Interviewer: The surface in question is a mostly helical patch, part charged and part hydrophobic, on a DUF3310 domain-containing protein from Sutterellaceae. The binder is a nanobody, numbered sequentially along its chain.

The target is: MTTDNVNHPQHYENHKIVLEPIGIIEGLPFSIANVIKYITRAHDKGSPLEDYRKAKWYYNRANRAFSHERLNSLLAPLAILRFSDNGTLRDFGRQIFNGREPWMAWTLIGNDLNRFIYALLDEHDMVPEELKEG

The starting binder is: QVQLVESGGGLVQPGGSLRLSCAASGINLIVSVVGWYRQAPGKQRELVARSGVLGTTYYADSVKGRFTISRDNDKSTVYLQMNSLKPEDTAVYYCNIREYSSDPYDKTDSWGQGTQVTVSS

Backbone model:
């Protein structure tokens, strides 16, 4: 039964469509794709502060390159990430597809990048030297 | 309005366990560094445990292996599990939450009222 203008599959969960997240990300402009890449890396391994700083650099580049209207069209496909097996990508998709225009969600992501960077800097200065991993 | 309500303190024998809770309202824990501090009579307040925004933890040497900080961001609650308690752990324990803003000059520290932990035979 199709009760809206878009024939959304009501049985999406019963017919498991597995979309490769990398395929959707590869279709994005380089700057936007790298924001997602470095946020994802920050949660997995290595240098979370460095990765968040890189994500912020690419975030700023995307904001210089694209209008809000263009961001809406570029970010809309990321809603599919809500179904990703990767928790970080799933949370990212949920932020984009939460009832607001994608450019507004993108602004909130940028604010979160700043908040994480500032918190990580504080945490670094607060950790005793013997516990730091250099 | 930001409110932090601590609970779970009390009197316990050496070797015992307590679990402290800090229920936070009006705070976004996802973008917060959370911690537990303690202050014994006549002493300065000292950091006991901290949990960073990505889950990295820090513990004071005196409590490593015995205490565990955790948080539930969805319930806006911070926990401190205290095992193998010793008389020197006796103190008032304070919950601290530092919420970060996108402006580096606008971060907010919130403190609870404290909960007494007493370890004696």
């Amino acid at each position: 039964m199709t009760t809206d203008n878009v024939n959304h599959p009501q049985h999406y969960e019963n017919h498991k469509i597995v979309l490769e997240p990398i395929g959707i990300i590869e279709g994005l402009p380089f700057s936007i794709a790298n924001v997602i890449k470095y946020i994802t890396r920050a949660h997995d391994k290595g240098s979370p502060l460095e990765d968040y700083r890189k994500a912020k650099w690419y975030y700023n580049r995307a904001n210089r390159a694209f209008s809000h209207e263009r961001l809406n069209s570029l970010l809309a496909p990321l809603a599919i990430l809500r179904f990703s097996d990767n928790g970080t990508l799933r949370d990212f998709g949920r932020q984009i597809f939460n009832g607001r225009e994608p450019w507004m969600a993108w602004t909130l992501i940028g604010n979160d990048l700043n908040r994480f960077i500032y918190a990580l800097l504080d945490e670094h200065d607060m950790v005793p030297e013997e516990l730091k991993e250099g | 309005q930001v409110q932090l309500v601590e609970s779970g303190g009390g009197l316990v024998q050496p070797g015992g366990s307590l679990r402290l809770s800090c229920a936070a309202s009006g705070i976004n824990l996802i973008v917060s560094v959370v911690g537990w501090y303690r202050q014994a009579p006549g002493k300065q307040r000292e950091l006991v445990a901290r949990s960073g925004v990505l889950g990295t933890t820090y513990y004071a040497d005196s409590v490593k292996g015995r205490f565990t900080i955790s948080r539930d961001n969805d319930k806006s609650t911070v926990y401190l599990q205290m095992n193998s308690l010793k008389p020197e752990d006796t103190a008032v324990y304070y919950c601290n939450i530092r919420e970060y803003s996108s402006d580096p000059y606008d971060k907010t520290d919130s403190w609870g009222q404290g909960t007494q932990v007493t370890v004696s035979s």

Designer: Every structure and binding outcome here is computed, and none is measured.

Interviewer: Tell me if the binder edits p.Val31Ala and p.Lys107Tyr compromise binding.

Designer: No, predicted binding stays about level. Neither the start nor this mutant, altered in CDR1 and CDR3, docks reliably, so there are no contacts to compare. The start remains the current lead.

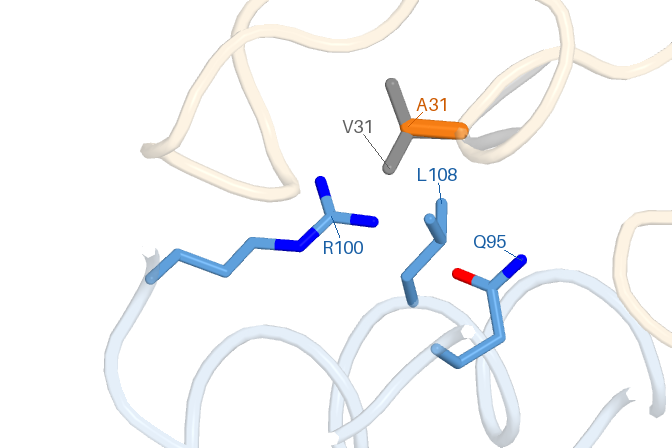
p.Val31Ala near target Gln95, Arg100 and Leu108, with the old binder overlaid on the new pose (old side chain gray, new orange, target blue). Dashes in these pictures mark polar contacts in a single prediction; some don't hold up in repeat predictions, and the text doesn't count them.

Interviewer: Do p.Ser102Gln and p.Lys107Trp favour binding or disfavour it?

Designer: They disfavour it in the prediction and are dropped. Both enlarge CDR3 side chains, but without a dependable pose the cause is unclear.

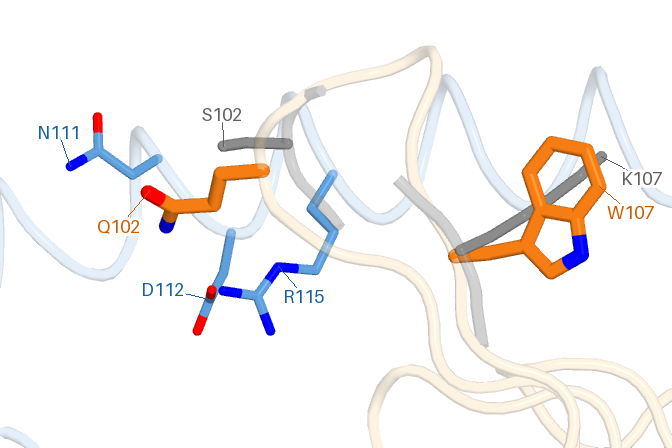
p.Ser102Gln and p.Lys107Trp near target Asn111, Asp112 and Arg115, with the old binder overlaid on the new pose.

Interviewer: Characterise the outcome of p.Gly52His with p.Tyr100Leu.

Designer: Impaired predicted binding, so neither stays. CDR2 loses a flexible glycine and CDR3 an aromatic ring, but the docking is again too uncertain to explain the result.

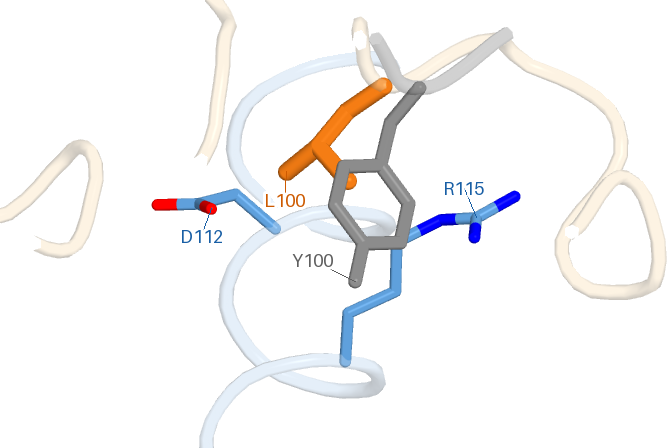
p.Tyr100Leu near target Asp112 and Arg115, with the old binder overlaid on the new pose.

Interviewer: Do p.Ile30Asn, p.Val31Thr and p.Leu54Ala leave binding unchanged?

Designer: No, predicted binding rises sharply, and this mutant becomes the current lead. A credible pose appears. In CDR1, Asn30 grazes target Gly87 and Phe116, while Thr31 rests against target Asp112, Arg115 and Phe116. In CDR2, Ala54 meets target Pro48. Threonine may suit that partly polar spot, and alanine may allow a closer approach, but no edit can claim the gain alone.

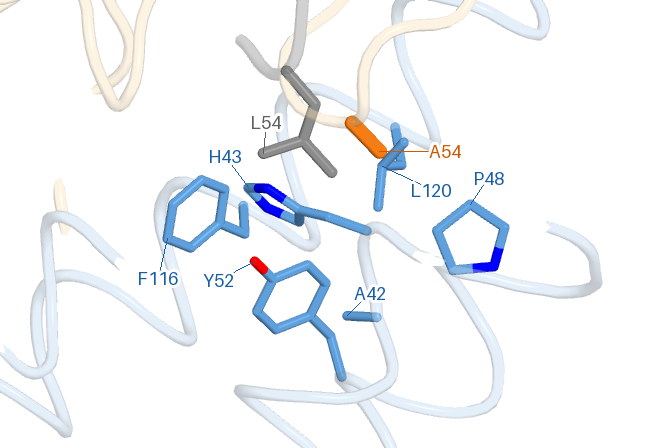
p.Leu54Ala with target His43, Pro48 and Phe116.

Interviewer: With p.Val53Leu and p.Ser101Tyr, does the binder still hold on as well?

Designer: No, it is predicted to hold far less well, and both are discarded. Binder Val53 in CDR2 lies against target Phe116, Ala119 and Leu120, with a backbone hydrogen bond to Glu123. Leucine keeps only Phe116 and Ala119. Binder Tyr101, like the serine, merely brushes target Arg115 and Tyr118. Despite new packing elsewhere, the binder loses its Asp74 salt bridge to target Arg90 and its Tyr100 backbone bond to target Arg115. The added bulk may shift the whole fit.

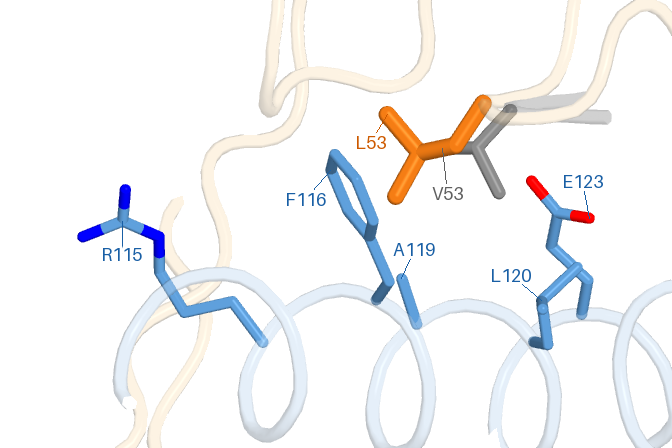
p.Val53Leu with target Phe116, Ala119, Leu120 and Glu123.

Interviewer: We are deciding what to keep, so should p.Arg98Gln with p.Tyr105His bind worse than the current lead?

Designer: Yes, far worse by prediction, so we keep neither. In CDR3, Arg98 pairs with target Asp122 and Tyr105 leans on target Tyr118. The mutant has no reliable pose. Neutral glutamine cannot form that salt bridge and histidine offers a smaller ring, so either could be responsible.

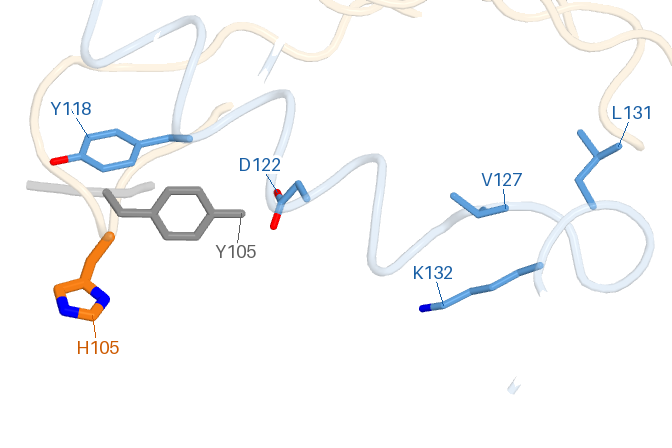
p.Tyr105His with target Tyr118, Asp122, Val127 and Leu131.

Interviewer: Tell me if p.Val33Ala, p.Ser102Met and p.Tyr105Arg compromise binding.

Designer: Yes, severely in the model, and the current lead stands. Shortening Val33 in CDR1 removes its contact with target Glu123. Binder Met102 still reaches target Asn111, Asn114 and Tyr118, but loses serine's contact with Arg115 and backbone bond to Asn114. Binder Arg105 trades target Tyr118 for a salt bridge to Glu133. Binder Tyr100 also leaves that tyrosine as binder Pro104 moves against it. The new charge pair apparently cannot repay the lost packing.

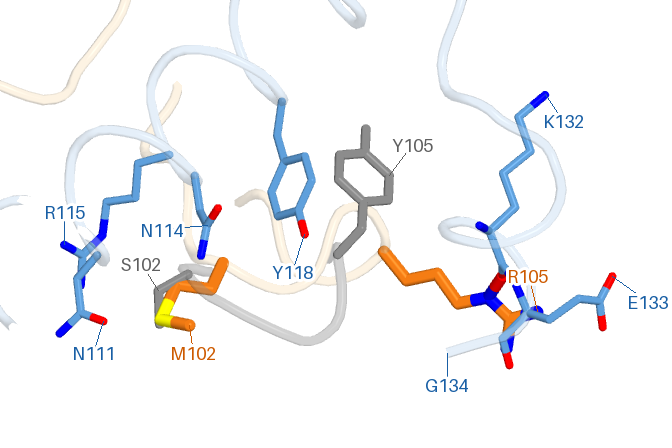
p.Ser102Met and p.Tyr105Arg with target Asn111, Asn114, Tyr118 and Glu133.

Interviewer: Do p.Asn28Arg and p.Ser102Ala favour binding or disfavour it?

Designer: They favour it in the prediction, making this the current lead. Asn28 in CDR1 has no lasting partner, whereas arginine forms salt bridges with target Asp91 and Asp112, despite the nearby positive Arg115. Binder Ala102 keeps target Asn111 and the backbone bond to Asn114, but gives up Arg115 and Tyr118. The charge pairing is a plausible cause, though the edits are not tested separately.

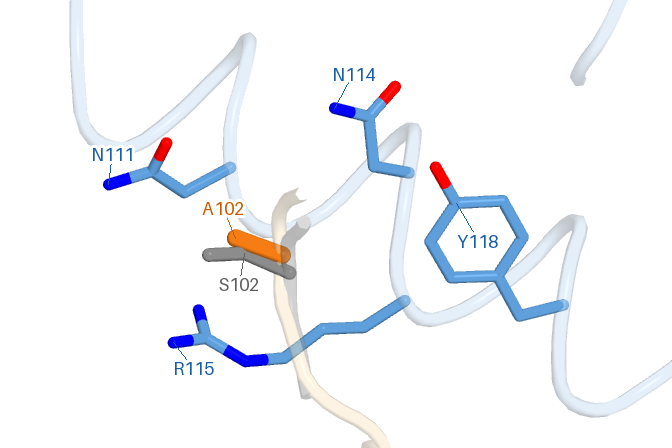
p.Ser102Ala with target Asn111, Asn114, Arg115 and Tyr118.

Interviewer: Characterise the outcome of p.Arg50Lys, p.Tyr100Val and p.Ser101Thr.

Designer: Greatly impaired predicted binding, so all are rejected. Arg50 in CDR2 touches target Met126, and binder Ser101 contributes little contact. Binder Tyr100 lies along target Arg115, Tyr118, Ala119 and Asp122, hydrogen bonding to Asp122 and, through the backbone, to Arg115. The mutant no longer docks convincingly. Valine lacks tyrosine's reach and hydroxyl, which makes it my main suspect.

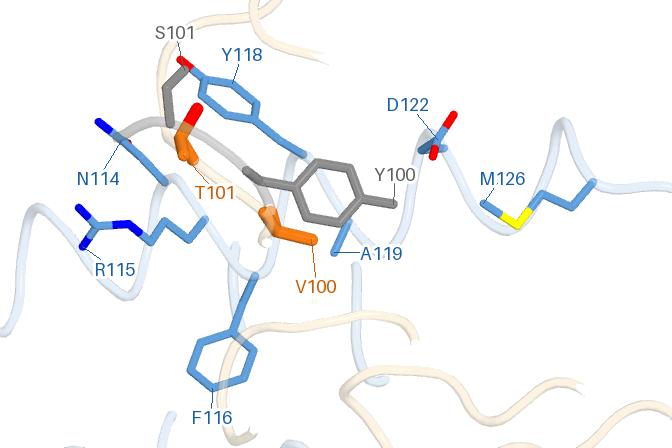
p.Tyr100Val and p.Ser101Thr overlaid on the earlier pose, near target Arg115, Tyr118 and Asp122.

Interviewer: Do p.Tyr100Trp and p.Ser101Trp leave binding unchanged?

Designer: No, predicted binding falls steeply, and neither is retained. The tyrosine's network and the serine's light touch give way to an uncertain pose. Tryptophan is aromatic but has no hydroxyl, and adjacent bulky rings may crowd the target helix.

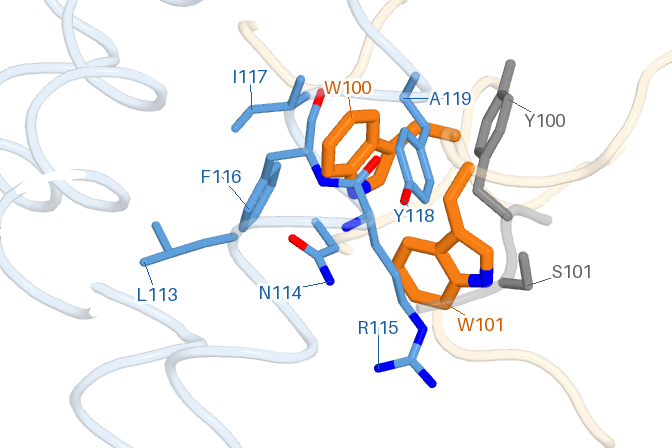
p.Tyr100Trp and p.Ser101Trp overlaid on the earlier pose, near target Asn114, Arg115 and Tyr118.

Interviewer: With p.Asn30Arg and p.Thr56Glu, does the binder still hold on as well?

Designer: Yes, and the prediction is better still, so this becomes the current lead. Binder Asn30 only skims the surface. Arginine settles against target Gly87 and Thr88 and pairs with Asp91, although positive Arg90 is close. In CDR2, Thr56 has no regular partner, while glutamate hydrogen bonds to target His124 near the negative Glu123. Both new interactions seem worth the like charges nearby, though their shares are unknown.

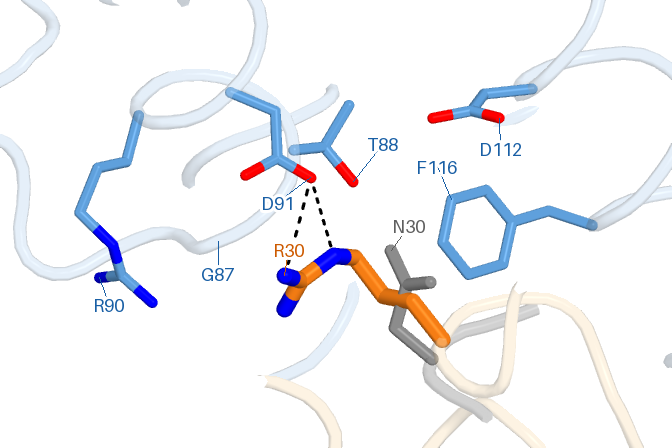
p.Asn30Arg with target Gly87, Thr88, Arg90 and Asp91.

Interviewer: In choosing what to keep, should we expect p.Val53Met with p.Ala54Gln to bind worse than the current lead?

Designer: Yes, the prediction is much worse, and both go. Binder Met53, like leucine earlier, keeps target Phe116 and Ala119 but loses Leu120 and the Glu123 backbone bond. Binder Gln54 leaves target His43 and Pro48 to hydrogen bond with target Tyr52. Binder Val33, Glu56 and Ala102 also lose contacts, suggesting that longer side chains here unseat the nanobody.

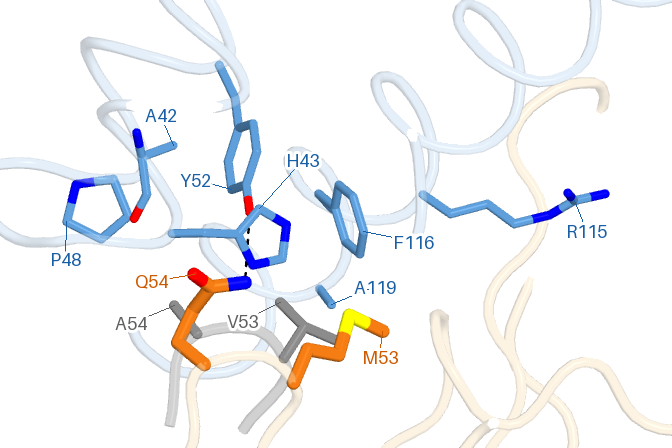
p.Val53Met and p.Ala54Gln with target His43, Pro48, Tyr52 and Phe116.

Interviewer: Tell me if p.Tyr100Asn and p.Ala102Val compromise binding.

Designer: Yes, heavily in the model, so the current lead stays. No trustworthy pose remains. Asparagine can hydrogen bond but probably cannot replace the ring's broad packing, and branched valine may fit poorly where alanine meets target Asn111 and Asn114.

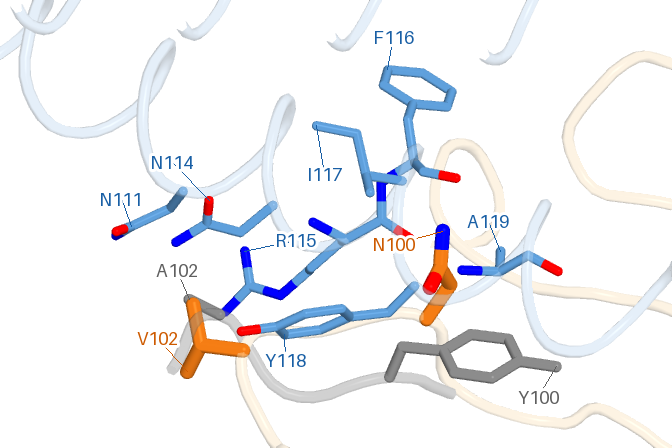
p.Tyr100Asn and p.Ala102Val overlaid on the earlier pose, near target Asn111, Asn114 and Tyr118.

Interviewer: Do p.Arg30Ser and p.Thr31Ile favour binding or disfavour it?

Designer: They disfavour it in the prediction and are set aside. Binder Ser30 loses target Gly87, Thr88 and the Asp91 salt bridge, and only brushes Phe116. Binder Ile31 keeps target Phe116 but loses Asp112 and Arg115. This charged patch seems to prefer the arginine and threonine.

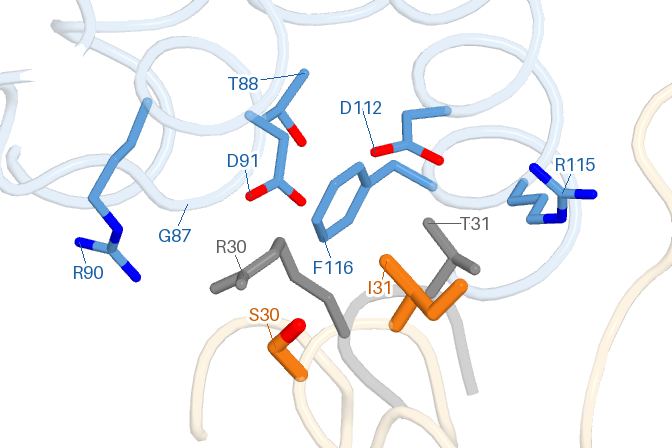
p.Arg30Ser and p.Thr31Ile with target Asp91, Asp112, Arg115 and Phe116.

Interviewer: Characterise the outcome of p.Tyr100Trp with p.Lys107Gly.

Designer: Greatly impaired predicted binding, and neither is adopted. Binder Tyr100 and Lys107 both engage target Asp122, the lysine through a salt bridge. The mutant removes the hydroxyl and the charge together and has no dependable pose, so the blame cannot be divided.

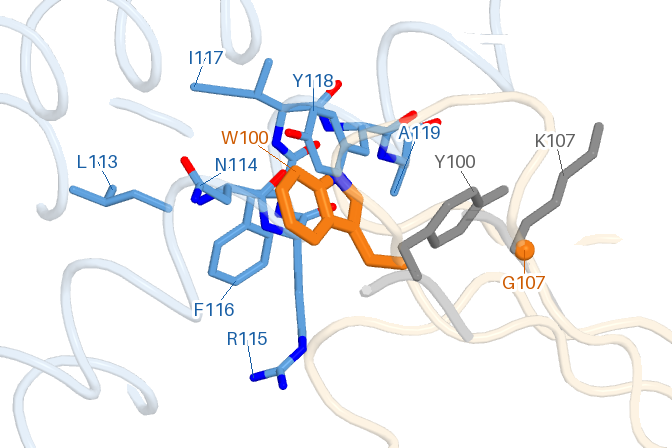
p.Tyr100Trp and p.Lys107Gly overlaid on the earlier pose, near target Arg115, Tyr118 and Ala119.

Interviewer: Which design comes out best?

Designer: The current lead, which differs from the start by p.Asn28Arg, p.Ile30Arg, p.Val31Thr, p.Leu54Ala, p.Thr56Glu and p.Ser102Ala. It has a confidently modelled interface and is predicted to bind far better.

Its sequence is: QVQLVESGGGLVQPGGSLRLSCAASGIRLRTSVVGWYRQAPGKQRELVARSGVAGETYYADSVKGRFTISRDNDKSTVYLQMNSLKPEDTAVYYCNIREYSADPYDKTDSWGQGTQVTVSS

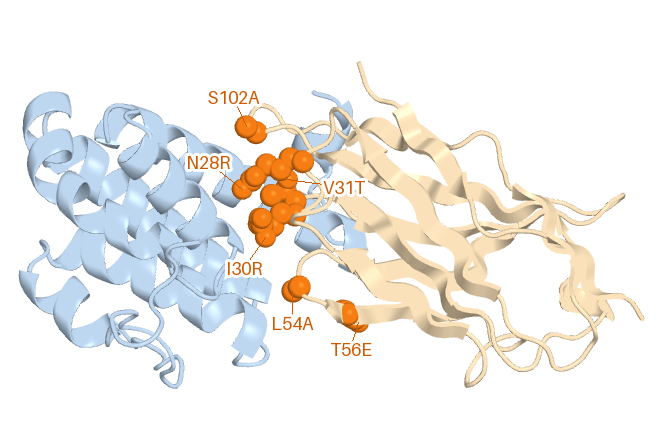
The final complex, with the target pale blue, the binder pale orange and side chains that differ from the start as orange spheres.

Interviewer: What does this target want from a binder?

Designer: The predictions favour positive charges facing its aspartates: binder Arg28 and Arg30 at target Asp91, with Arg28 also reaching Asp112, and binder Arg98 and Lys107 at target Asp122. Binder Asp74, in the framework, pairs with target Arg90, and binder Glu56 hydrogen bonds to target His124.

They favour tyrosine at binder position 100, lying along the target helix, and at 105, against target Tyr118, Val127 and Leu131. Elsewhere the binder's side chains are best kept compact: Thr31 and Val53 at target Phe116, Val33 at Glu123, Ala54 at Pro48 and Ala102 at Asn111.

They argue against adding bulk at binder positions 53, 54, 101 and 102, removing the charges that face the aspartates, or replacing Tyr100, since every mutant lacking it fares worse. Because the edits always come in groups, each preference remains an inference.